The starting design is an 87-residue minibinder that rests its third and fourth helices against loops and strands of the target, a thiol:disulfide interchange protein DsbD N-terminal domain-containing protein from Betaproteobacteria. All structures and binding effects here are computed, not measured, and may be mistaken.

Target sequence: MKTQRRAFLHSVAAACLAAFCVSVQAEPDLLQPDEAFRVSARRVDARVVELEYIIAPGYHLYRDRFSFKTDNPAVTVAGVELPPPLEKFDKAMGQNMRYYTERVAVRVRLAGGNQAVKLVATAQGCAAIVGVCYAPITKAFSVPAMGGRQG

Starting binder sequence: QPPIETDEELLRTLREVAREAPPEDRRLILELIEFLKEHPELKELHSRLKHYTEKYNKHKGTGSGDNYLYIITFYYFKSKREVKARQ

Predicted starting complex, target first:
């Protein structure tokens, strides 16, 4: 009974390896910036906006290159919560970098007035396999007034 | 595949990019041109700059074009750092 389960150990590994081998090629075309680093925003509660970055395979998004502001000085960024990053020598940047792969959810806490604002988010990443860094990408997201119209 | 594009062709194209670029980027591209003249041995750098300069020209006036301009200047700084580290 203890050794009858050996047959199932073989079936999964081969398929996974074949798929990975096919995806590794000589320098592919670079993705458009918005395809390499897709971002969306949602309100989590009255004061917190969550931005989710979807990071294309072979790309790194740098933890320490995030910045956030609003278009209204009465509404400030009171805090930014980031999950624990990976850390490794980054050949493109020539130093150790803290970064994310696949996805990262960033929580931005707003304080001050309750007016509608635009949250302006900046991030930067690289095509790690190619060793090419992208320009910082800035996007604005509409954040409705607290207690305002549902939308 | 002969190297039909010489260093002179790349330099000419980069001068055209410099004329179109914002002032800070223009300065960096002019510095890059001098760096390439001083380092003809960096064949991979010349090849990659040719590639990204071509991409820039196809996409200029768009967000992708701005990204390619950044990549060109990024390669200049990366190559400077690598040359300095060897010396």
């Amino acid at each position: 009974m203890k050794t009858q389960r050996r047959a199932f150990l073989h079936s999964v590994a081969a398929a996974c390896l074949a798929a990975f081998c096919v995806s590794v090629q000589a320098e592919p075309d670079l993705l458009q910036p918005d395809e390499a680093f897709r971002v969306s925003a949602r309100r989590v509660d009255a004061r917190v906006v969550e931005l989710e970055y979807i990071i294309a395979p072979g790309y790194h998004l740098y933890r320490d290159r995030f910045s956030f502001k609003t278009d209204n000085p009465a509404v400030t960024v009171a805090g930014v919560e980031l999950p624990p990053p990976l850390e490794k020598f980054d050949k493109a940047m020539g130093q150790n970098m803290r970064y994310y792969t696949e996805r990262v959810a960033v929580r931005v806490r707003l304080a001050g007035g309750n007016q509608a604002v635009k949250l302006v988010a900046t991030a930067q990443g690289c095509a790690a396999i190619v060793g090419v860094c992208y320009a910082p990408i800035t996007k604005a997201f509409s954040v409705p007034a607290m207690g305002g119209r549902q939308g | 595949q002969p190297p039909i594009e010489t260093d002179e062709e790349l330099l000419r194209t980069l001068r055209e990019v410099a004329r179109e670029a914002p002032p800070e980027d223009r300065r960096l591209i002019l510095e890059l041109i001098e760096f390439l003249k001083e380092h003809p041995e960096l064949k991979e750098l010349h090849s990659r700059l040719k590639h990204y300069t071509e991409k820039y020209n196809k996409h200029k006036g768009t967000g992708s074009g701005d990204n390619y301009l950044y990549i060109i200047t990024f390669y200049y700084f990366k190559s400077k750092r690598e040359v300095k580290a060897r010396q």

On binder helix 3, Arg48 and Tyr52 meet the target loop around Glu27 and Leu30. On helix 4, Asn67, Tyr70, Ile71, Phe74 and Tyr75 lie along target Val132 to Pro136, while Lys78 and Arg81 hydrogen-bond to the target backbone. Below, residues belong to the binder unless assigned to the target. Each candidate is made from, and compared with, the parent sequence, meaning the best design up to that point.

Arg48Asp/Tyr52Leu replaces an arginine that forms a salt bridge with target Glu27 and a tyrosine that hydrogen-bonds to the same glutamate and rests on target Leu30. The candidate scores far below the starting design and cannot be placed reliably on the target. Removing both partners of the glutamate while adding a nearby negative charge is a likely cause.

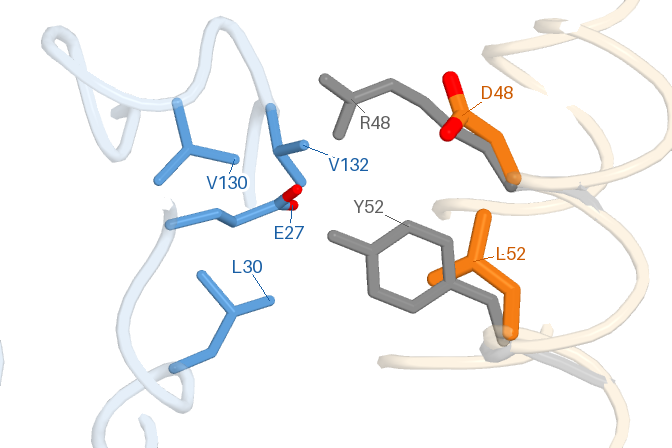
Arg48Asp/Tyr52Leu beside target Glu27, Leu30, Val130 and Val132, with old side chains gray, new ones orange and target residues blue. These views use one predicted model apiece and draw its polar contacts as dashes; only those that persist from model to model count as bonds in the text.

Ser47Arg/Gly63Pro alters two residues with no consistent target contact. The predicted effect is positive, and this becomes the parent sequence. Arg47 forms a salt bridge with target Glu27 and Pro63 grazes target Pro33, although Ser64 and Arg81 lose their hydrogen bonds. The added charge pairing may help, as may a stiffer backbone at proline; their contributions cannot be separated.

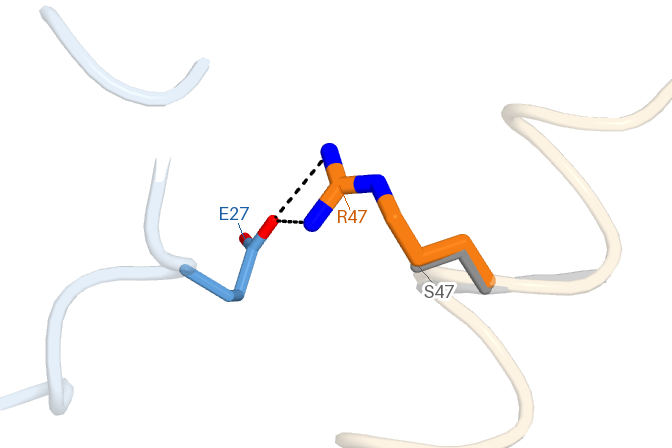
Ser47Arg with target Glu27.

In Arg48Asn/Lys78Leu, the outgoing arginine pairs with target Glu27 and hydrogen-bonds to the backbone of target Val130, while the lysine brushes target Lys91, Ala92 and Gly131. The modelled interaction gets weaker. Asn48 has no lasting contact, Leu78 remains peripheral, and the Arg47 salt bridge also disappears. A short, neutral asparagine probably cannot replace arginine's reach and charge, though Leu78 may share the cost.

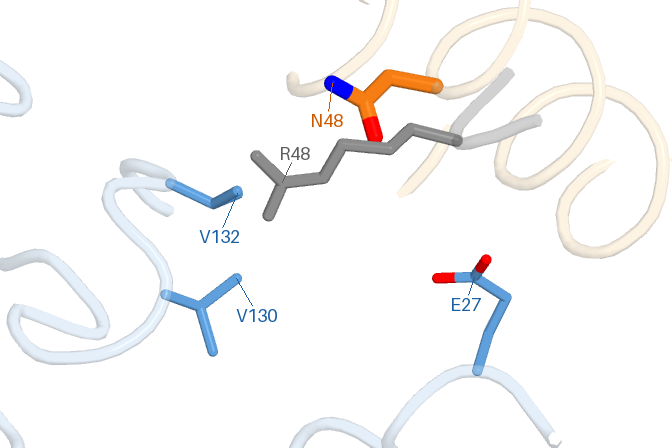
Arg48Asn near target Glu27, Val130 and Val132.

Ser64Tyr/Tyr70Leu changes a serine lightly touching target Gln32 and Pro33, and a tyrosine that hydrogen-bonds to target Gln124 and covers target Cys133 to Pro136. It is predicted to diminish binding. The binder adopts a different pose, with Tyr64 against target Ile137 and Thr138, and Leu70 against target Phe8, Val12 and Val132. Either the lost ring or the added one could drive this rearrangement.

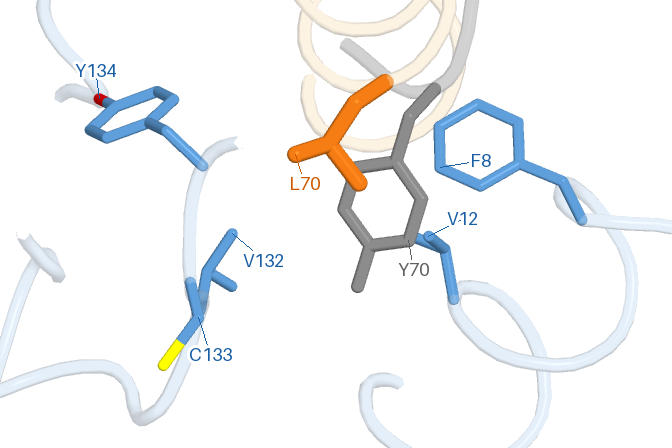
Tyr70Leu with target Phe8, Val12 and Val132 to Tyr134, the old binder overlaid on the new pose.

Glu82Leu mutates a helix 4 residue that makes no regular contact with the target. The candidate scores below the parent sequence. Leucine makes none either, so contacts do not explain the result.

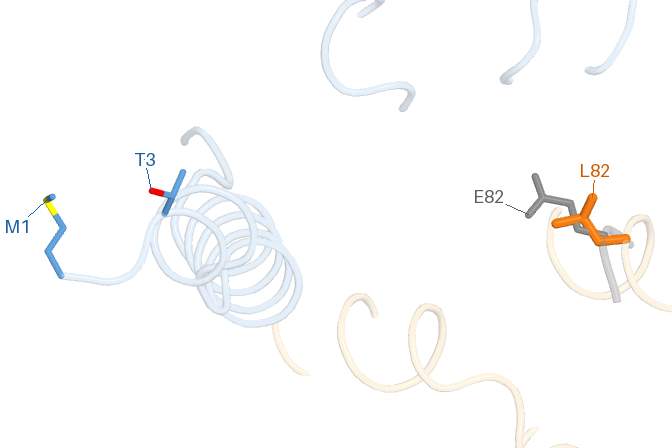
Glu82Leu with target Met1 and Thr3.

Lys55Leu/Phe74Glu replaces a lysine paired with target Asp29 and a ring lying on target Ala92, Met93 and Cys133. Predicted binding is about unchanged. Leu55 only skims the aspartate, Glu74 has no stable contact and Arg47 loses its salt bridge, while Tyr68 settles against target Leu30. That new packing may compensate in part, but the contacts do not readily explain why these losses are tolerated.

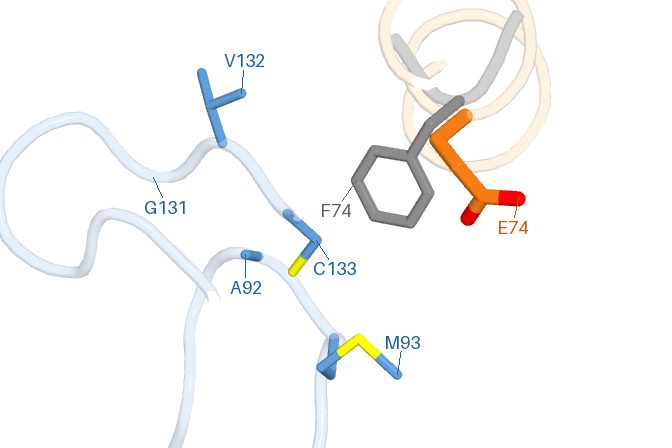
Phe74Glu beside target Ala92, Met93 and Gly131 to Cys133.

His51Arg/Tyr70Trp enlarges both the histidine resting on target Glu27 and the tyrosine spanning target Gln124 and Cys133 to Pro136. The predicted effect is strongly negative, and no dependable binding mode emerges. Tryptophan lacks the tyrosine hydroxyl and may fit poorly, or Arg51 may crowd the residues already surrounding the glutamate.

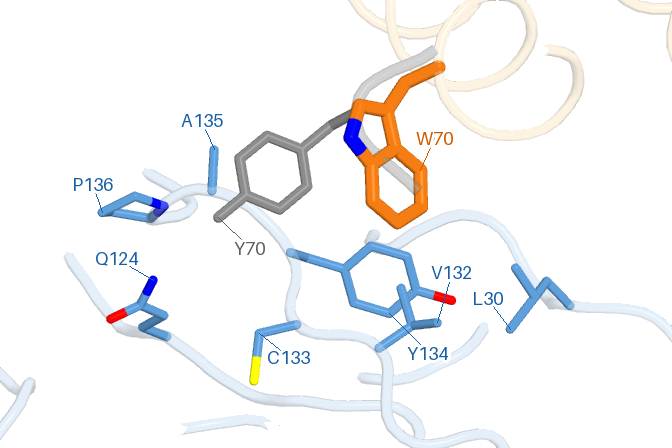
Tyr70Trp among target Leu30, Gln124 and Val132 to Pro136.

Glu82Arg reverses the charge of the glutamate that lacks a target partner. The candidate scores about level with the parent sequence, which is retained. Arginine also finds no steady partner. Together with the leucine result, this suggests that the position prefers a charged side chain of either sign to a hydrophobic one.

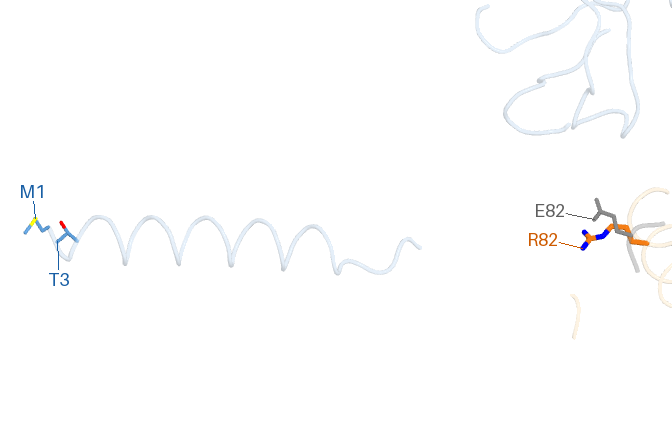
Glu82Arg with target Met1 and Thr3.

Tyr52Phe/Asn67Glu removes the hydroxyl bonded to target Glu27 and replaces an asparagine that sits against target Pro33 and Tyr134 and bonds to the backbone of target Ala135. The modelled interaction gets much weaker, leaving the binder's placement uncertain. Neither new side chain can ordinarily donate a hydrogen bond, so the loss of either polar contact could be responsible.

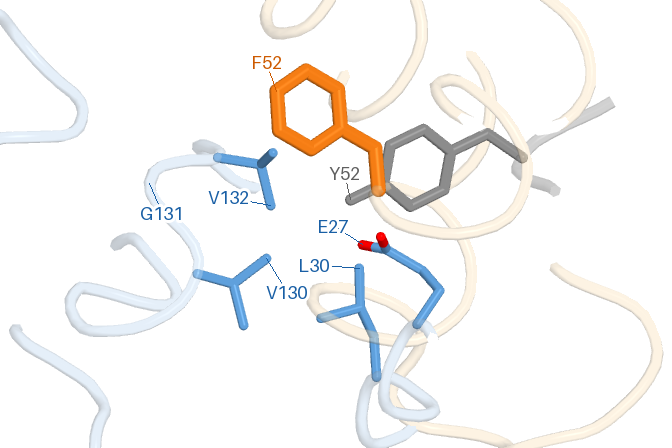
Tyr52Phe overlaid on the parent pose, near target Glu27, Leu30 and Val130 to Val132.

Lys50Arg/Ser64Thr changes a lysine without steady target contact and the serine at the edge of target Gln32 and Pro33. It scores above the parent sequence and replaces it. Arg50 stays out of contact and Thr64 touches the same residues just as lightly, but Phe74 now also meets target Val132. A subtle adjustment of helix 4 is possible, though neither mutation can be credited alone.

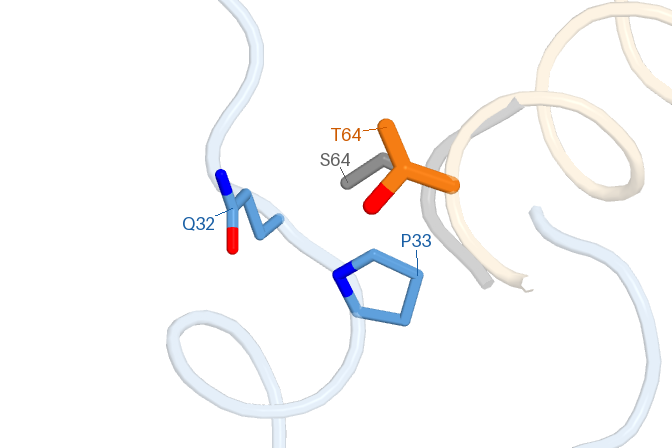
Ser64Thr beside target Gln32 and Pro33.

Asn57Phe puts an aromatic ring in place of a helix 3 asparagine with no persistent target contact. The mutation is predicted to boost binding and is carried forward. Phe57 does not engage the target either, although Arg48 gains packing against target Val130. The benefit is presumably indirect, perhaps through the binder's own helix stability or packing.

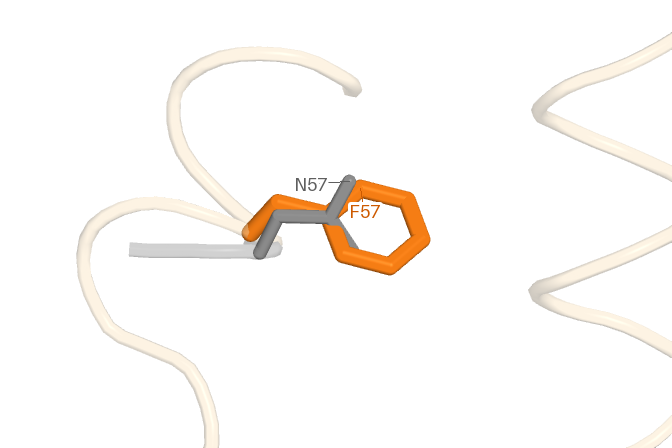
Asn57Phe, with no target residue near enough to be drawn.

Thr64Ser/Phe74Leu restores serine beside target Gln32 and Pro33 and replaces the ring contacting target Ala92, Met93, Val132 and Cys133. This candidate scores far below the parent sequence. The binder shifts: Leu74 lies on target Val132 and Tyr134, Arg48 and His51 engage target Asp29, and the links from Arg47 to target Glu27 and Arg48 to target Val130 vanish. Since a candidate carrying Glu74 is tolerated, the shift may matter more than the missing ring itself.

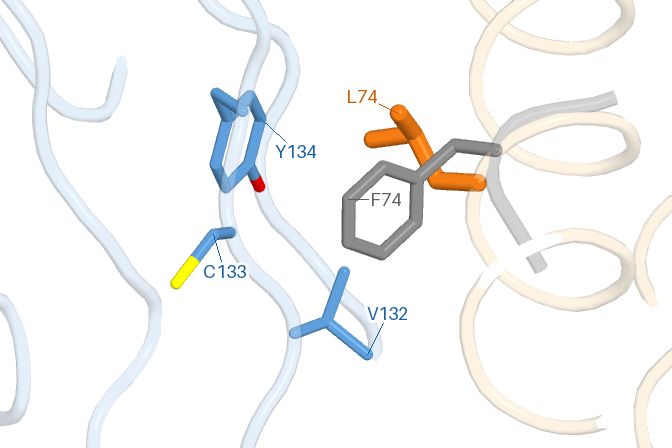
Phe74Leu with target Val132, Cys133 and Tyr134, the old binder overlaid on the new pose.

Arg48Asp/Arg81Ala exchanges two arginines, the first engaging target Glu27 and Val130, the second bonded to the backbone of target Ala92. The predicted effect is large and negative. Neither replacement holds a contact, Arg47 loses its salt bridge, and Ile71 parts from target Val132 and Tyr134. Repulsion between Asp48 and target Glu27 would fit both candidates carrying this aspartate, although it is never tested alone.

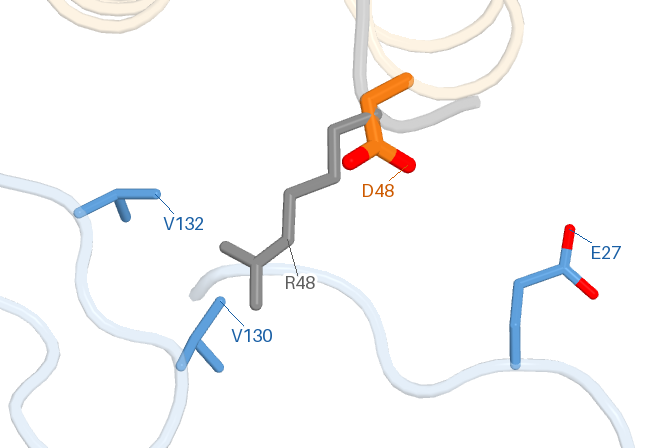
Arg48Asp near target Glu27, Val130 and Val132.

Thr64Phe/Lys78Leu mutates the threonine skimming target Gln32 and Pro33 and the lysine now resting on target Ala92. The modelled interaction weakens. Phe64 lies against target Leu31 to Pro33, but Leu78 makes only glancing contact, and Arg48, Ile71 and Phe74 each lose some packing. Extra contact at the rim apparently fails to offset these losses.

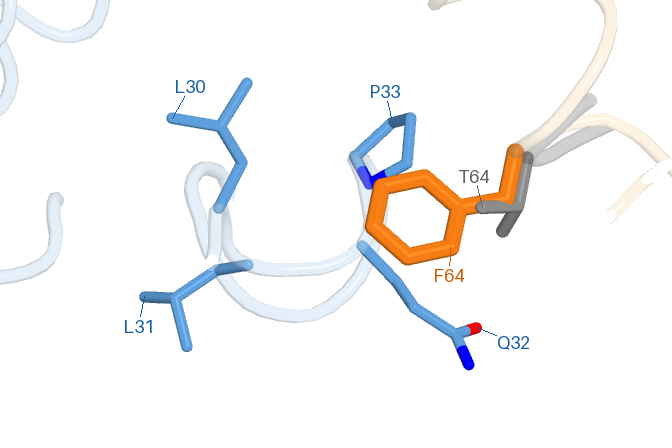
Thr64Phe beside target Leu30 to Pro33.

Lys78Tyr changes only the lysine against target Ala92. It is predicted to diminish binding sharply. Tyr78 contacts target Lys91 and Ala92, and Arg81 bonds to the backbone of target Lys91, but packing is lost between Arg48 and target Val130 and between Phe74 and target Val132. The site may favor a flexible, positively charged side chain that can reach backbone carbonyls, which would also fit both Leu78 candidates.

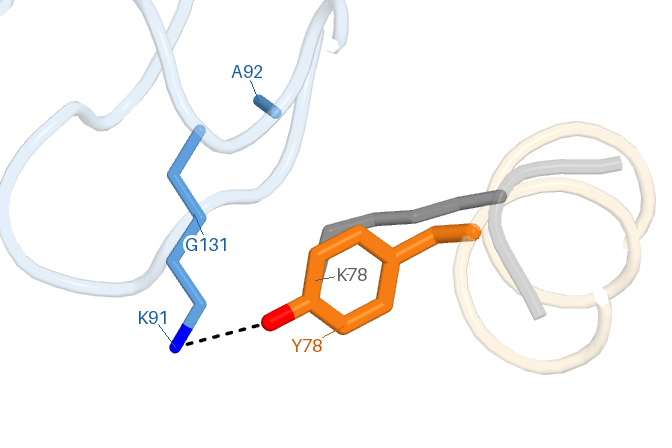
Lys78Tyr with target Lys91, Ala92 and Gly131.

Arg47Met/His51Asn alters two neighbors of target Glu27, one forming a salt bridge and the other pressed against it. The candidate scores far below the parent sequence. The pose shifts, Met47 has no lasting contact, and Asn51 scarcely reaches the glutamate. Both charge and close packing around this acid plausibly help to position helix 3.

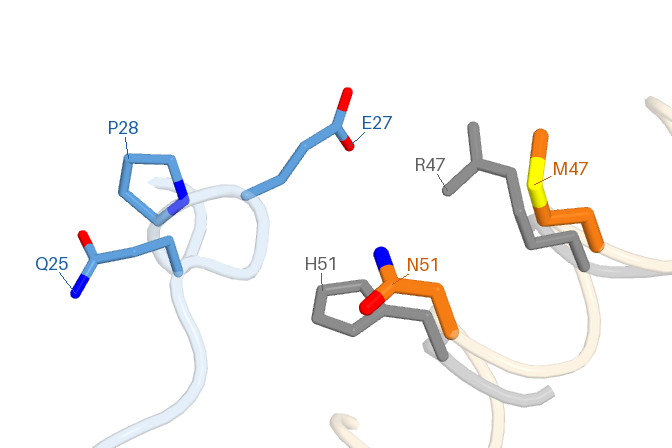
Arg47Met/His51Asn near target Gln25, Glu27 and Pro28.

Tyr70Asp/Phe74Ser substitutes small polar residues for rings that together contact target Ala92, Met93, Gln124 and Val132 to Pro136. The modelled interaction becomes far weaker, with no reliable arrangement of the complex. Helix 4 probably loses too much of the surface that covers this largely nonpolar patch.

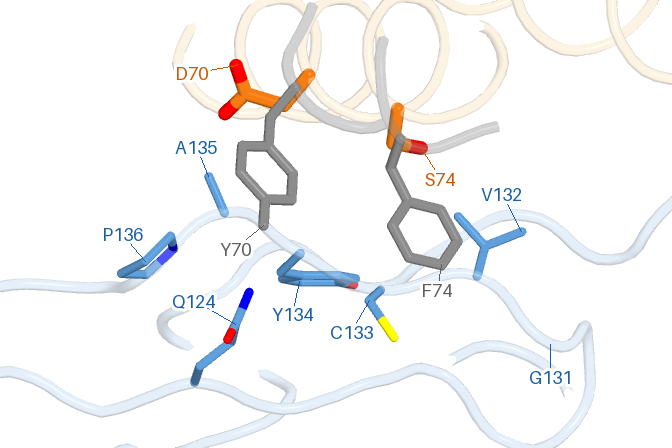
Tyr70Asp/Phe74Ser with target Gln124 and Gly131 to Pro136.

Arg50Lys/Tyr75Leu returns a noncontacting position to lysine and replaces a tyrosine lying on target Val132. The predicted effect is positive, and both mutations are kept. Leu75 preserves the valine contact, Tyr52 gains packing against target Glu27 and Leu30, and Lys78 bonds to the backbone of target Gly131, while Arg48 and Phe74 give up some packing. The smaller leucine may seat the helix better, though an indirect contribution from Lys50 cannot be excluded.

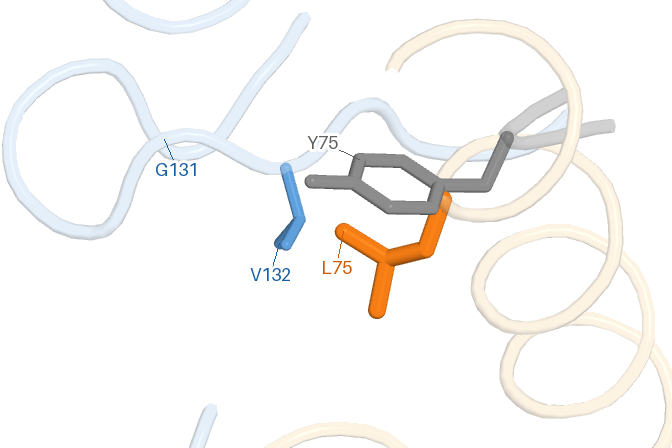
Tyr75Leu beside target Gly131 and Val132.

This last candidate is the best overall. It carries Ser47Arg/Asn57Phe/Gly63Pro/Ser64Thr/Tyr75Leu, scores far above the starting design, and has a confidently predicted interface.

Final binder sequence: QPPIETDEELLRTLREVAREAPPEDRRLILELIEFLKEHPELKELHRRLKHYTEKYFKHKGTPTGDNYLYIITFLYFKSKREVKARQ

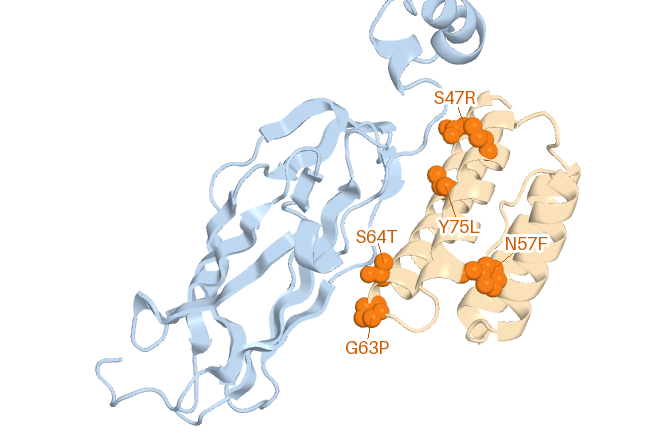
The final complex, with the target pale blue, the binder pale orange and side chains that differ from the start as orange spheres.

The predictions favor a binder that surrounds target Glu27 with positive charge, hydrogen-bond donors and close packing: arginines at 47 and 48, histidine at 51 and tyrosine at 52. Lys55 pairs with nearby target Asp29 but appears more dispensable. Along target Val132 to Pro136, they favor Asn67 for its backbone hydrogen bond, Tyr70 for its broad ring contact and bond to target Gln124, and nonpolar side chains at 71, 74 and 75. Leucine suffices at 75, and the evidence for Phe74 is mixed. Long, basic Lys78 and Arg81 complete the interface by reaching the target backbone, while Phe57 seems to help from outside it.

The predictions disfavor acidic or neutral replacements for the arginines near target Glu27, loss of the donors at 52 and 67, replacement of Tyr70, aromatic residues at 64, leucine or tyrosine at 78, and leucine at 82. Of these, only Lys78Tyr and Glu82Leu are tested singly, so the other cautions are inferred from paired mutations.